Designing a nanobody against a bacterial four-helix bundle

Our target is a four-helix bundle protein from bacteria. The site lies mostly on its helices, where charged side chains surround a few hydrophobic ones.

Target sequence: MEKNNNTILRFREFPVYKDSRKFRKEVKQLSKDKFPKEELYSLQQQLWRALDSILLNIAEGSDKHSDKDFSHFLNISLGSLNEVVACLDCAFDDNYIEKEEHEKFIVDSEKIIRQLKAFLSKVRKDNKRG

The starting binder, a nanobody of 119 residues: EVQLVESGGGLVQPGGSLRLSCAASGFSFRYFAMSWVRQAPGKGLEWVATITGISLYTDYVDSVKGRFTISRDNAKKSLYLQMNSLRAEDTAVYYCAKLNPKTREYDYRGQGTLVTVSS

Modelled complex:
């Protein structure tokens, strides 16, 4: 498990992975600050699972496998981001978070969505393995 | 309404230190990255440093690395810039700024606080 010093675990250096880690930390903190306790095992749990899924699927897809496999996992990460947006919308509609908070995190979500879509496009068109 | 009020500027000799403060109100301070920007006489606006709201990641323009430290106190809705080893080229009006996430512009900044580094 320890090996290497060059390119092992290179997904950790992808800008989209680094940005997703920061995003996850910030959205989890928002939910801890603002969601009522009634949501702990409901909306908050769903939100946290979707946040984890973004990172885990970037990591899983980053292997030396084919570009088709990588695209598949990046698409799962995109779907998880859509779920995060939906959870934030629910939180806003239920008045847990303020308008400016909602808008800020929607914009952050959009940035990561754009990064994932650009990454998907490059993986497919570049057709380079590795 | 967003308000940002800078303070702590003054006249100081080269090598000296100053600590700038910014009092923020009218927005959810904790969740937004905040920056110090400055404008020297006859020059345009220069970004100095940024600190994120929750993660507290910091970044600095190269010319101040190792000399300036940005920090924040989310409970007091305050932003700080500790400036050490000041040089003449640090002379400027310093502004506390909030980035608008949609426009990517600094929509709000205060009146600024003047720092003059001169013997």
């Amino acid at each position: 498990m320890e090996k290497n010093n060059n390119t092992i675990l290179r997904f950790r250096e992808f800008p989209v992975y680094k940005d997703s880690r920061k995003f996850r930390k910030e959205v989890k903190q928002l939910s801890k600050d603002k969601f009522p306790k009634e949501e702990l095992y409901s909306l908050q749990q769903q939100l946290w699972r979707a946040l984890d899924s973004i990172l885990l699927n970037i990591a899983e897809g980053s292997d030396k496998h084919s570009d088709k496999d990588f695209s598949h996992f990046l698409n799962i990460s995109l779907g998880s981001l859509n779920e995060v947006v939906a959870c934030l919308d629910c939180a806003f509609d239920d008045n847990y978070i303020e308008k400016e908070e909602h808008e800020k995190f929607i914009v952050d979500s959009e940035k990561i969505i754009r990064q994932l879509k650009a990454f998907l496009s490059k993986v497919r068109k570049d057709n380079k393995r590795g | 309404e967003v308000q940002l009020v800078e303070s702590g500027g003054g006249l100081v000799q080269p090598g000296g230190s100053l600590r700038l403060s910014c009092a923020a109100s009218g927005f959810s301070f904790r969740y937004f990255a905040m920056s110090w920007v400055r404008q020297a006489p006859g020059k345009g606006l220069e970004w100095v440093a940024t600190i994120t709201g929750i993660s507290l990641y910091t970044d600095y323009v190269d010319s101040v690395k190792g000399r300036f430290t940005i920090s924040r106190d989310n409970a007091k809705k305050s932003l700080y810039l500790q400036m050490n080893s000041l040089r003449a080229e640090d002379t400027a009006v310093y502004y506390c700024a909030k980035l608008n996430p949609k426009t990517r512009e600094y929509d709000y900044r205060g009146q600024g606080t003047l720092v003059t580094v001169s013997s």

Numbering runs sequentially along each chain and follows no antibody scheme. The site takes in two stretches of the target, Lys22 to Lys34 and Glu98 to Val107, faced by the binder's loops CDR1, CDR2 and CDR3. All structures and outcomes here are computed rather than measured, and they may be mistaken. We compare each variant with the parent sequence, meaning the best design up to that point.

Does swapping Phe27 to Gly together with Tyr57 to Asp improve binding, or is it a liability? The binder's Phe27, in CDR1, only grazes target Glu100, while Tyr57, in CDR2, rests against target Lys22.

Result: It improves predicted binding, and both swaps enter the parent sequence. Gly27 still only grazes Glu100, but Asp57 forms a salt bridge with Lys22. That pairing of opposite charges is the likely benefit, though this variant alone cannot separate the swaps.

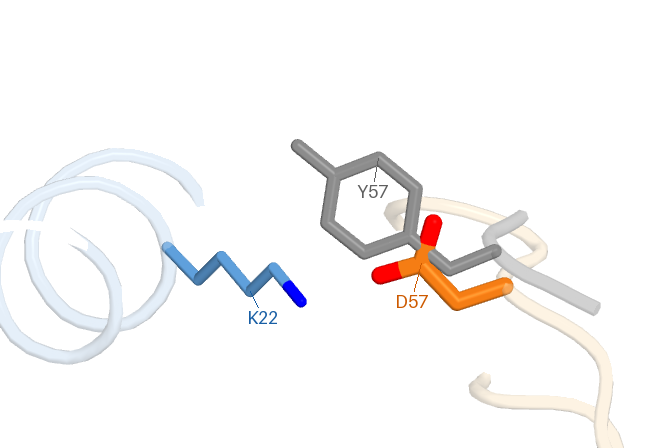
Tyr57 to Asp beside target Lys22, with the old side chain gray, the new one orange and the target residue blue. Here and below, any dashes link polar atoms that lie close in one sampled model; the text counts only contacts that most of the models share.

Should we worry about Tyr31 to Glu, or welcome it? This CDR1 tyrosine lies against target Leu30, Asp33, Lys34, Glu101 and Phe105. It also hydrogen-bonds to Asp33 and, through its backbone, to target Lys104.

Result: We should worry, as binding is predicted to worsen greatly. The binder can no longer be placed reliably on the target. Glutamate probably covers the hydrophobic Leu30 and Phe105 poorly, and it would bring a negative charge near two acids.

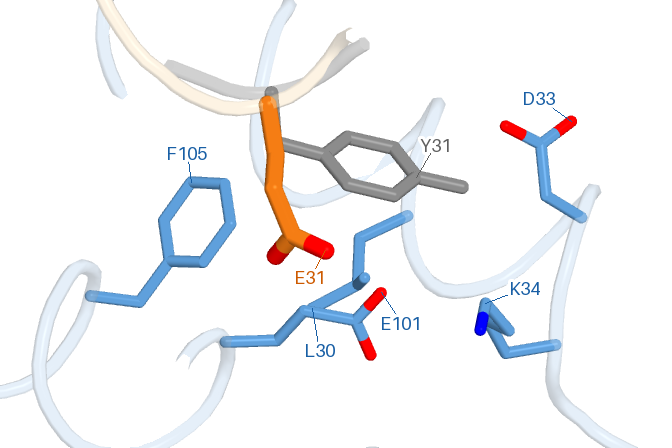
Tyr31 to Glu, laid onto the earlier design's pose, with target Leu30, Asp33, Lys34, Glu101 and Phe105.

What do Arg30 to Asn and Lys102 to Pro together do to binding? In CDR1, Arg30 touches target Gln29 and forms a salt bridge with target Asp33. In CDR3, Lys102 leans on target Glu103.

Result: They severely impair predicted binding. No dependable arrangement of the complex emerges. Proline might distort CDR3, or the arginine's contacts might be missed, and the pair alone cannot tell us which.

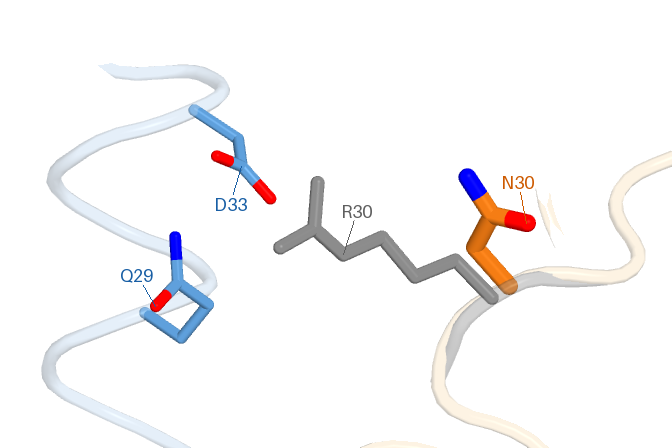
Arg30 to Asn, overlaid on the earlier design's pose, with target Gln29 and Asp33.

Would Ala33 to Glu be a gain or a loss? This alanine in the binder's CDR1 makes no lasting contact with the target.

Result: A predicted gain, and the swap joins the parent sequence. Glu33 makes no lasting contact either, but elsewhere binder Arg104 no longer sits close to target Arg114. Relief of that repulsion between positive charges may be an indirect cause.

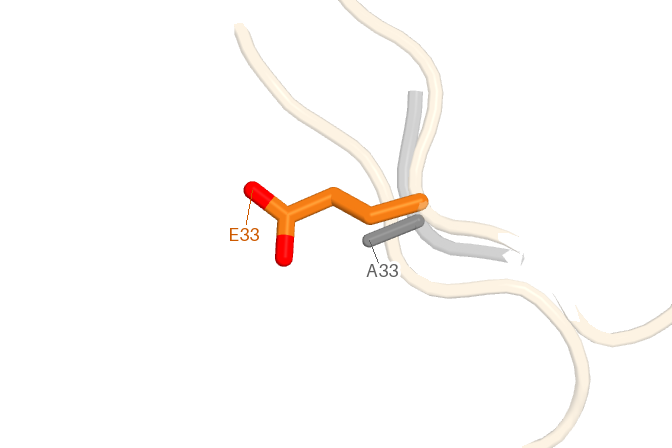
Ala33 to Glu, with no target residue near enough to be drawn.

How would you characterise the effect of Ser28 to Asp? This CDR1 serine nestles against target Glu100 and Glu101 and hydrogen-bonds to the latter.

Result: Unfavourable, as modelled binding suffers. Asp28 gains a salt bridge with target Lys34 but puts its negative charge near Glu101. Binder Arg30 and Ser55 find new contacts, while binder Phe32 loses touch with both glutamates. The repulsion and the lost packing plausibly outweigh the gains.

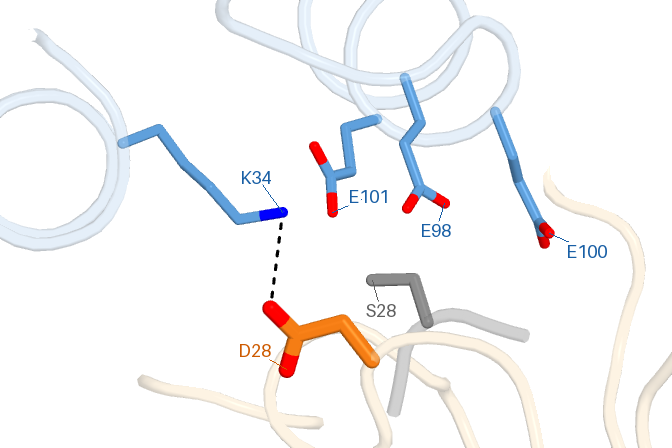
Ser28 to Asp among target Lys34, Glu98, Glu100 and Glu101.

Briefly, what does Arg30 to Glu mean for binding? The binder's arginine still lies against target Gln29 and pairs with target Asp33.

Result: Essentially no predicted effect, so the parent sequence stays. Glu30 holds no steady contact with the target. The arginine's salt bridge seems to be worth little overall, as is common where water competes for the charges.

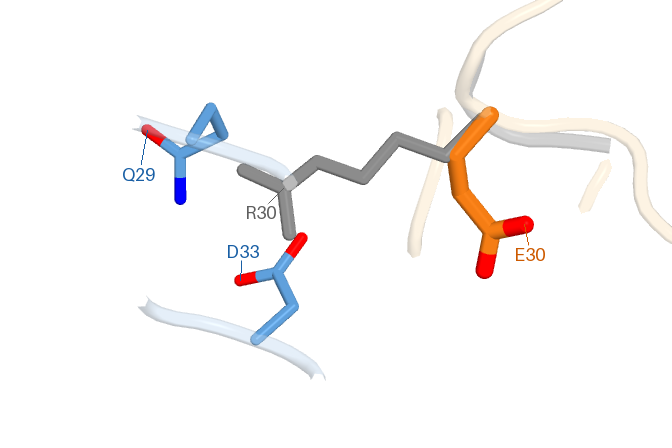
Arg30 to Glu near target Gln29 and Asp33.

Does Ser28 to Tyr improve binding, or is it a liability? Recall that the binder's serine sits against target Glu100 and Glu101, with a hydrogen bond to Glu101.

Result: It is predicted to be a serious liability. The binder finds no convincing position on the target. Tyrosine keeps a hydroxyl, but its ring is probably too large for the space that serine occupies.

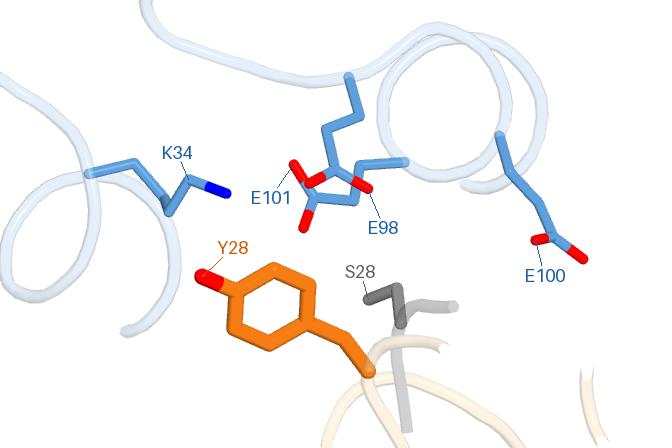
Ser28 to Tyr with target Lys34, Glu98, Glu100 and Glu101.

Is Ser28 to Asn cause for hope or for concern? Here a neutral amide replaces the binder's serine beside target Glu100 and Glu101.

Result: Concern, since binding is predicted to worsen sharply. Asn28 still hydrogen-bonds to Glu101 but loses the close fit against both glutamates. This suggests that a hydrogen bond is not enough, and that size matters here.

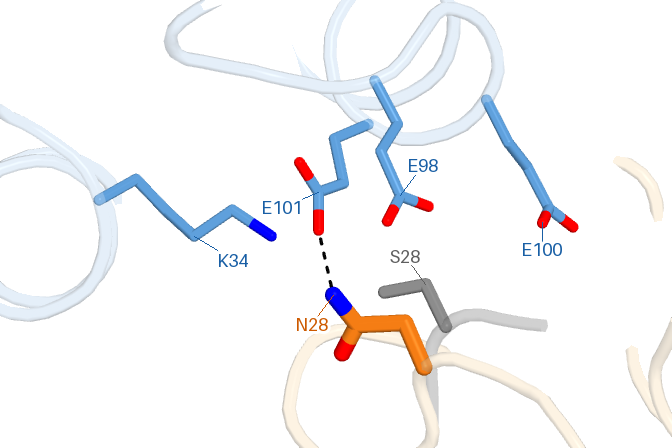
Ser28 to Asn with target Lys34, Glu98, Glu100 and Glu101.

What does Gly27 to Phe do to binding? It restores the binder's original residue where glycine just brushes target Glu100.

Result: It leaves predicted binding about unchanged, and we keep Gly27. Phe27 also just brushes Glu100. Binder Ser28 and Ser55 gain hydrogen bonds, while binder Phe32 loses a contact and binder Lys98 loses its salt bridge to target Glu100. Since undoing this swap matters so little, Asp57 probably accounts for the first variant's improvement.

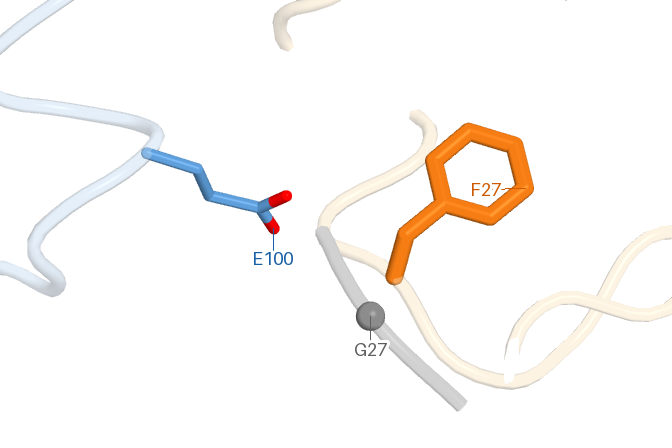
Gly27 to Phe beside target Glu100.

Would Arg30 to Asn, on its own, be a gain or a loss? Again we replace the binder side chain that touches target Gln29 and bridges to target Asp33.

Result: A predicted gain, and Asn30 enters the parent sequence. It has no persistent target contact, so the contacts do not explain why it beats arginine when glutamate does not. We can now suspect Lys102 to Pro in the earlier double swap, although that variant also lacks Glu33.

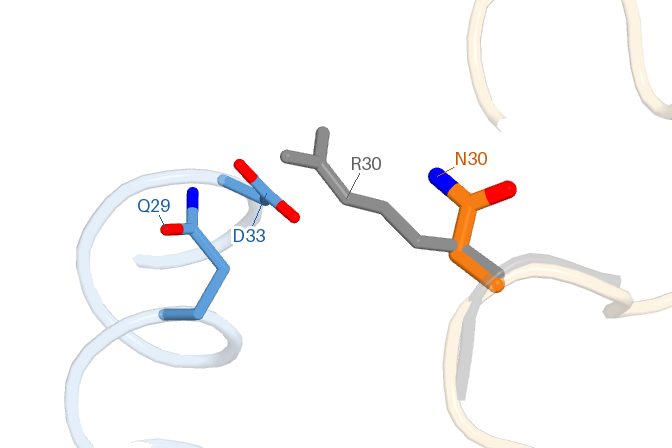
Arg30 to Asn near target Gln29 and Asp33.

How would you characterise the effect of Ser55 to Arg? This CDR2 serine scarcely reaches target Lys22, Lys25 and Glu26.

Result: Unfavourable, with weaker binding expected. Arg55 lies against Lys22, but binder Asp57 loses its salt bridge to that lysine. Binder Ile54 also parts from Lys25, and binder Tyr31 loses its backbone hydrogen bond to target Lys104. A long, positive side chain beside two lysines probably unsettles its neighbours.

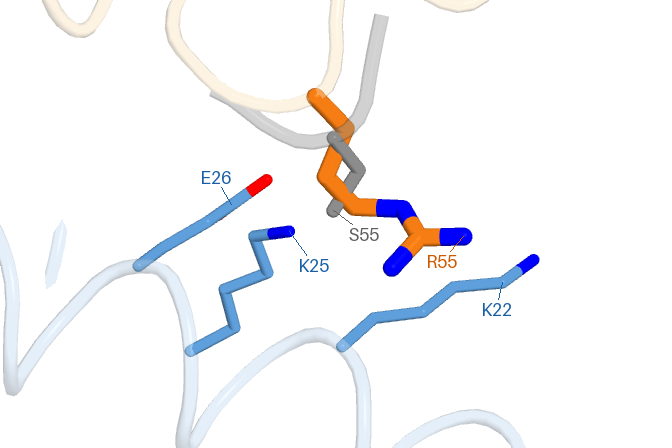
Ser55 to Arg facing target Lys22, Lys25 and Glu26.

Briefly, what about Ser28 to Asn in the present parent sequence? The serine fits against target Glu100 and Glu101, hydrogen-bonds to Glu101, and here also makes a backbone hydrogen bond to Glu100.

Result: It greatly impairs predicted binding. Asn28 touches Glu101 and hydrogen-bonds to target Glu98, but both of the serine's bonds are gone, as is the contact of binder Ile54 with target Lys25. In two backgrounds, then, asparagine seems unable to reproduce serine's fit.

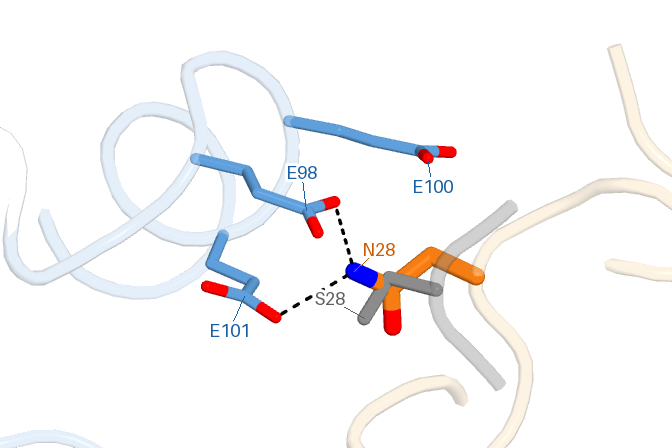
Ser28 to Asn with target Glu98, Glu100 and Glu101.

Does Tyr31 to Gly improve binding, or is it a liability? The binder's tyrosine now covers target Leu30, Asp33, Glu101 and Phe105, with its hydrogen bonds to target Asp33 and Lys104 in place.

Result: It is a major liability in the prediction, and no trustworthy pose appears. Removing the side chain presumably leaves the hydrophobic patch uncovered, and glycine may loosen the loop too.

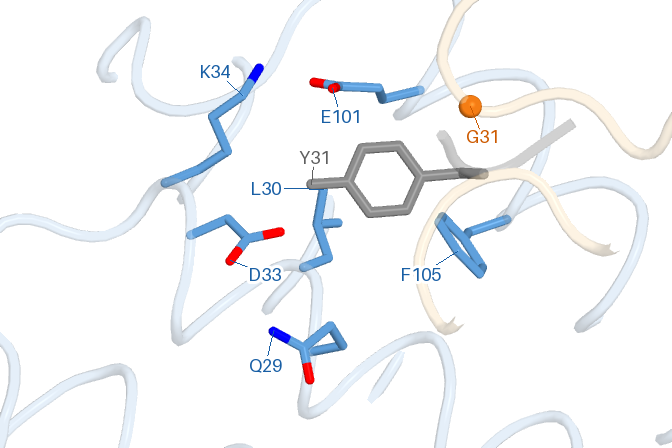
Tyr31 to Gly with target Gln29, Leu30, Asp33, Lys34, Glu101 and Phe105.

Should Tyr31 to Ser please us or worry us? A small side chain with a hydroxyl replaces the binder ring that lies on target Leu30 and Phe105 and bonds to target Asp33.

Result: It should worry us, as binding is predicted to be far weaker. The binder's placement is again uncertain. Serine is probably too short to put its hydroxyl where tyrosine does, and it offers no substitute for the ring.

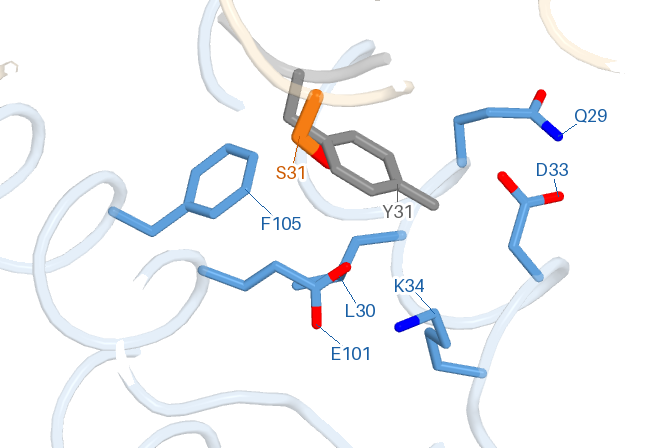
Tyr31 to Ser with target Gln29, Leu30, Asp33, Lys34, Glu101 and Phe105.

What does Tyr31 to Gln do to binding? This time a flexible amide replaces the binder ring spanning target Leu30, Asp33, Glu101 and Phe105.

Result: It strongly impairs computed binding. Gln31 touches target Leu30, Lys104 and Phe105 and hydrogen-bonds to the backbone of target Glu26. However, the tyrosine's hydrogen bonds vanish, and binder Ser28 no longer presses on target Glu100. Merely reaching the patch appears to be less useful than covering it with a broad ring that also bonds to Asp33.

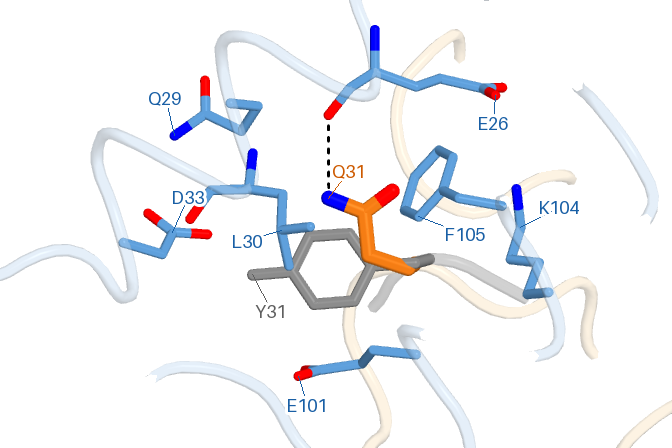
Tyr31 to Gln with target Glu26, Gln29, Leu30, Asp33, Glu101, Lys104 and Phe105.

Would Tyr31 to Pro with Phe32 to Ser be a gain or a loss? Binder Tyr31 covers the patch around target Leu30 and Phe105, and its CDR1 neighbour Phe32 rests on target Glu100, Glu101 and Lys104.

Result: A large predicted loss, with no reliable structure for the complex. Losing two adjacent rings likely strips away much of the contact surface, but we cannot divide the blame between the swaps.

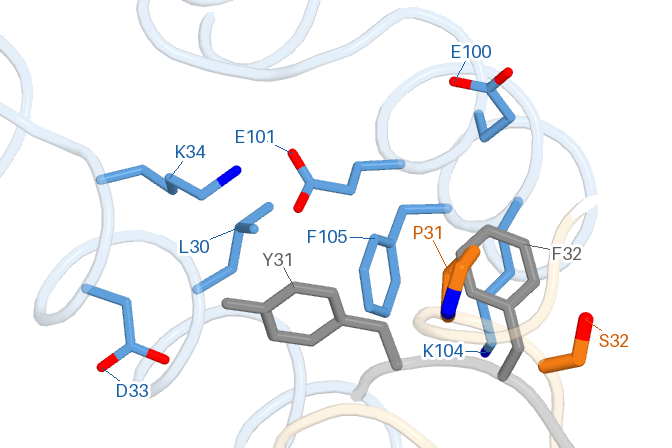
Tyr31 to Pro and Phe32 to Ser with target Leu30, Asp33, Lys34, Glu100, Glu101, Lys104 and Phe105.

How would you characterise the effect of Phe32 to Leu? The binder's ring lies against target Glu100, Glu101 and Lys104, whose charged tips sit on nonpolar stems.

Result: Very unfavourable, as predicted binding falls steeply. Leu32 keeps Glu100 and Lys104 but misses Glu101. Binder Ser28 and Tyr31 lose their backbone hydrogen bonds, and Ser28 draws away from Glu100. The flat ring may therefore help seat the whole loop.

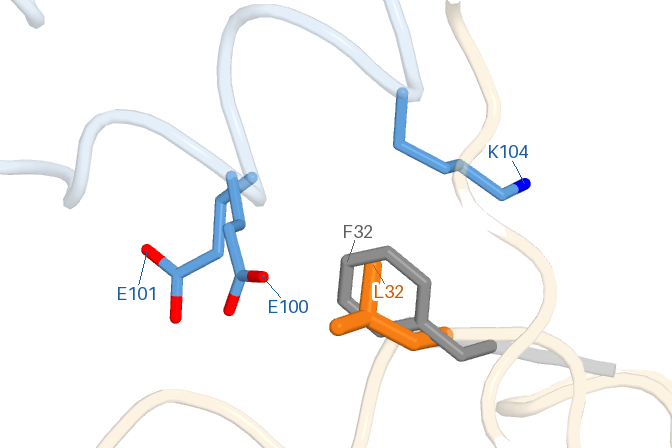
Phe32 to Leu against target Glu100, Glu101 and Lys104.

Briefly, what does Ser55 to Ile mean for binding? The binder's serine makes only glancing contact with target Lys22, Lys25 and Glu26.

Result: It improves predicted binding, and we keep it. Ile55 settles against all three residues, although binder Ile54 gives up its contact with Lys25. Isoleucine probably covers their nonpolar stems without the positive charge that arginine brings.

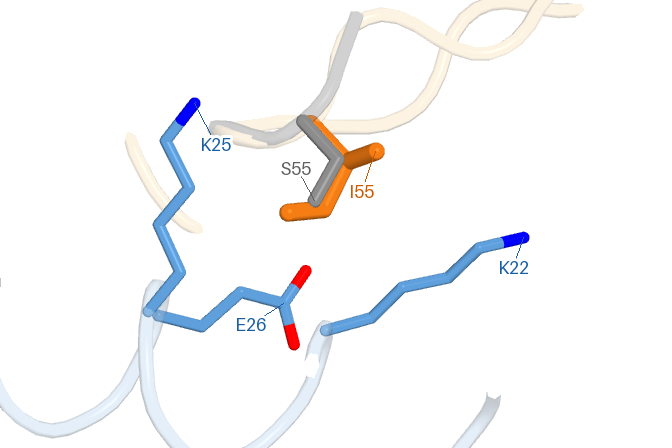
Ser55 to Ile facing target Lys22, Lys25 and Glu26.

The best design overall carries Phe27 to Gly, Arg30 to Asn, Ala33 to Glu, Ser55 to Ile and Tyr57 to Asp. It is predicted to bind far better than the starting binder, and its interface is modelled with confidence.

Final sequence: EVQLVESGGGLVQPGGSLRLSCAASGGSFNYFEMSWVRQAPGKGLEWVATITGIILDTDYVDSVKGRFTISRDNAKKSLYLQMNSLRAEDTAVYYCAKLNPKTREYDYRGQGTLVTVSS

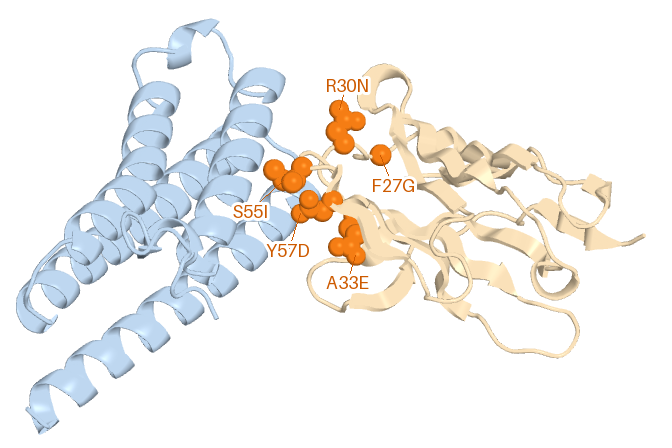
The whole final complex, with the target pale blue, the binder pale orange and the side chains that differ from the start as orange spheres.

So what does this target want from a binder? In CDR1, the predictions favour a small Ser28 against target Glu100 and Glu101, an aromatic Tyr31 that covers target Leu30 and Phe105 while bonding to Asp33, and the ring of Phe32 alongside. In CDR2, they favour hydrophobic Ile55 on target Lys22, Lys25 and Glu26, and probably acidic Asp57 paired with Lys22. Binder Ile54, Lys98 and Pro101 complete the modelled interface, though no swap tests them. A neutral Asn30 and an acidic Glu33 in the binder are favoured without steady target contacts, and position 27 accepts either glycine or phenylalanine.

The predictions argue against a larger or acidic side chain at binder position 28, the loss of either ring at 31 and 32, arginine at 55 and, less certainly, proline at 102. They favour preserving the close fit of Ser28, Tyr31 and Phe32 and seeking gains around it.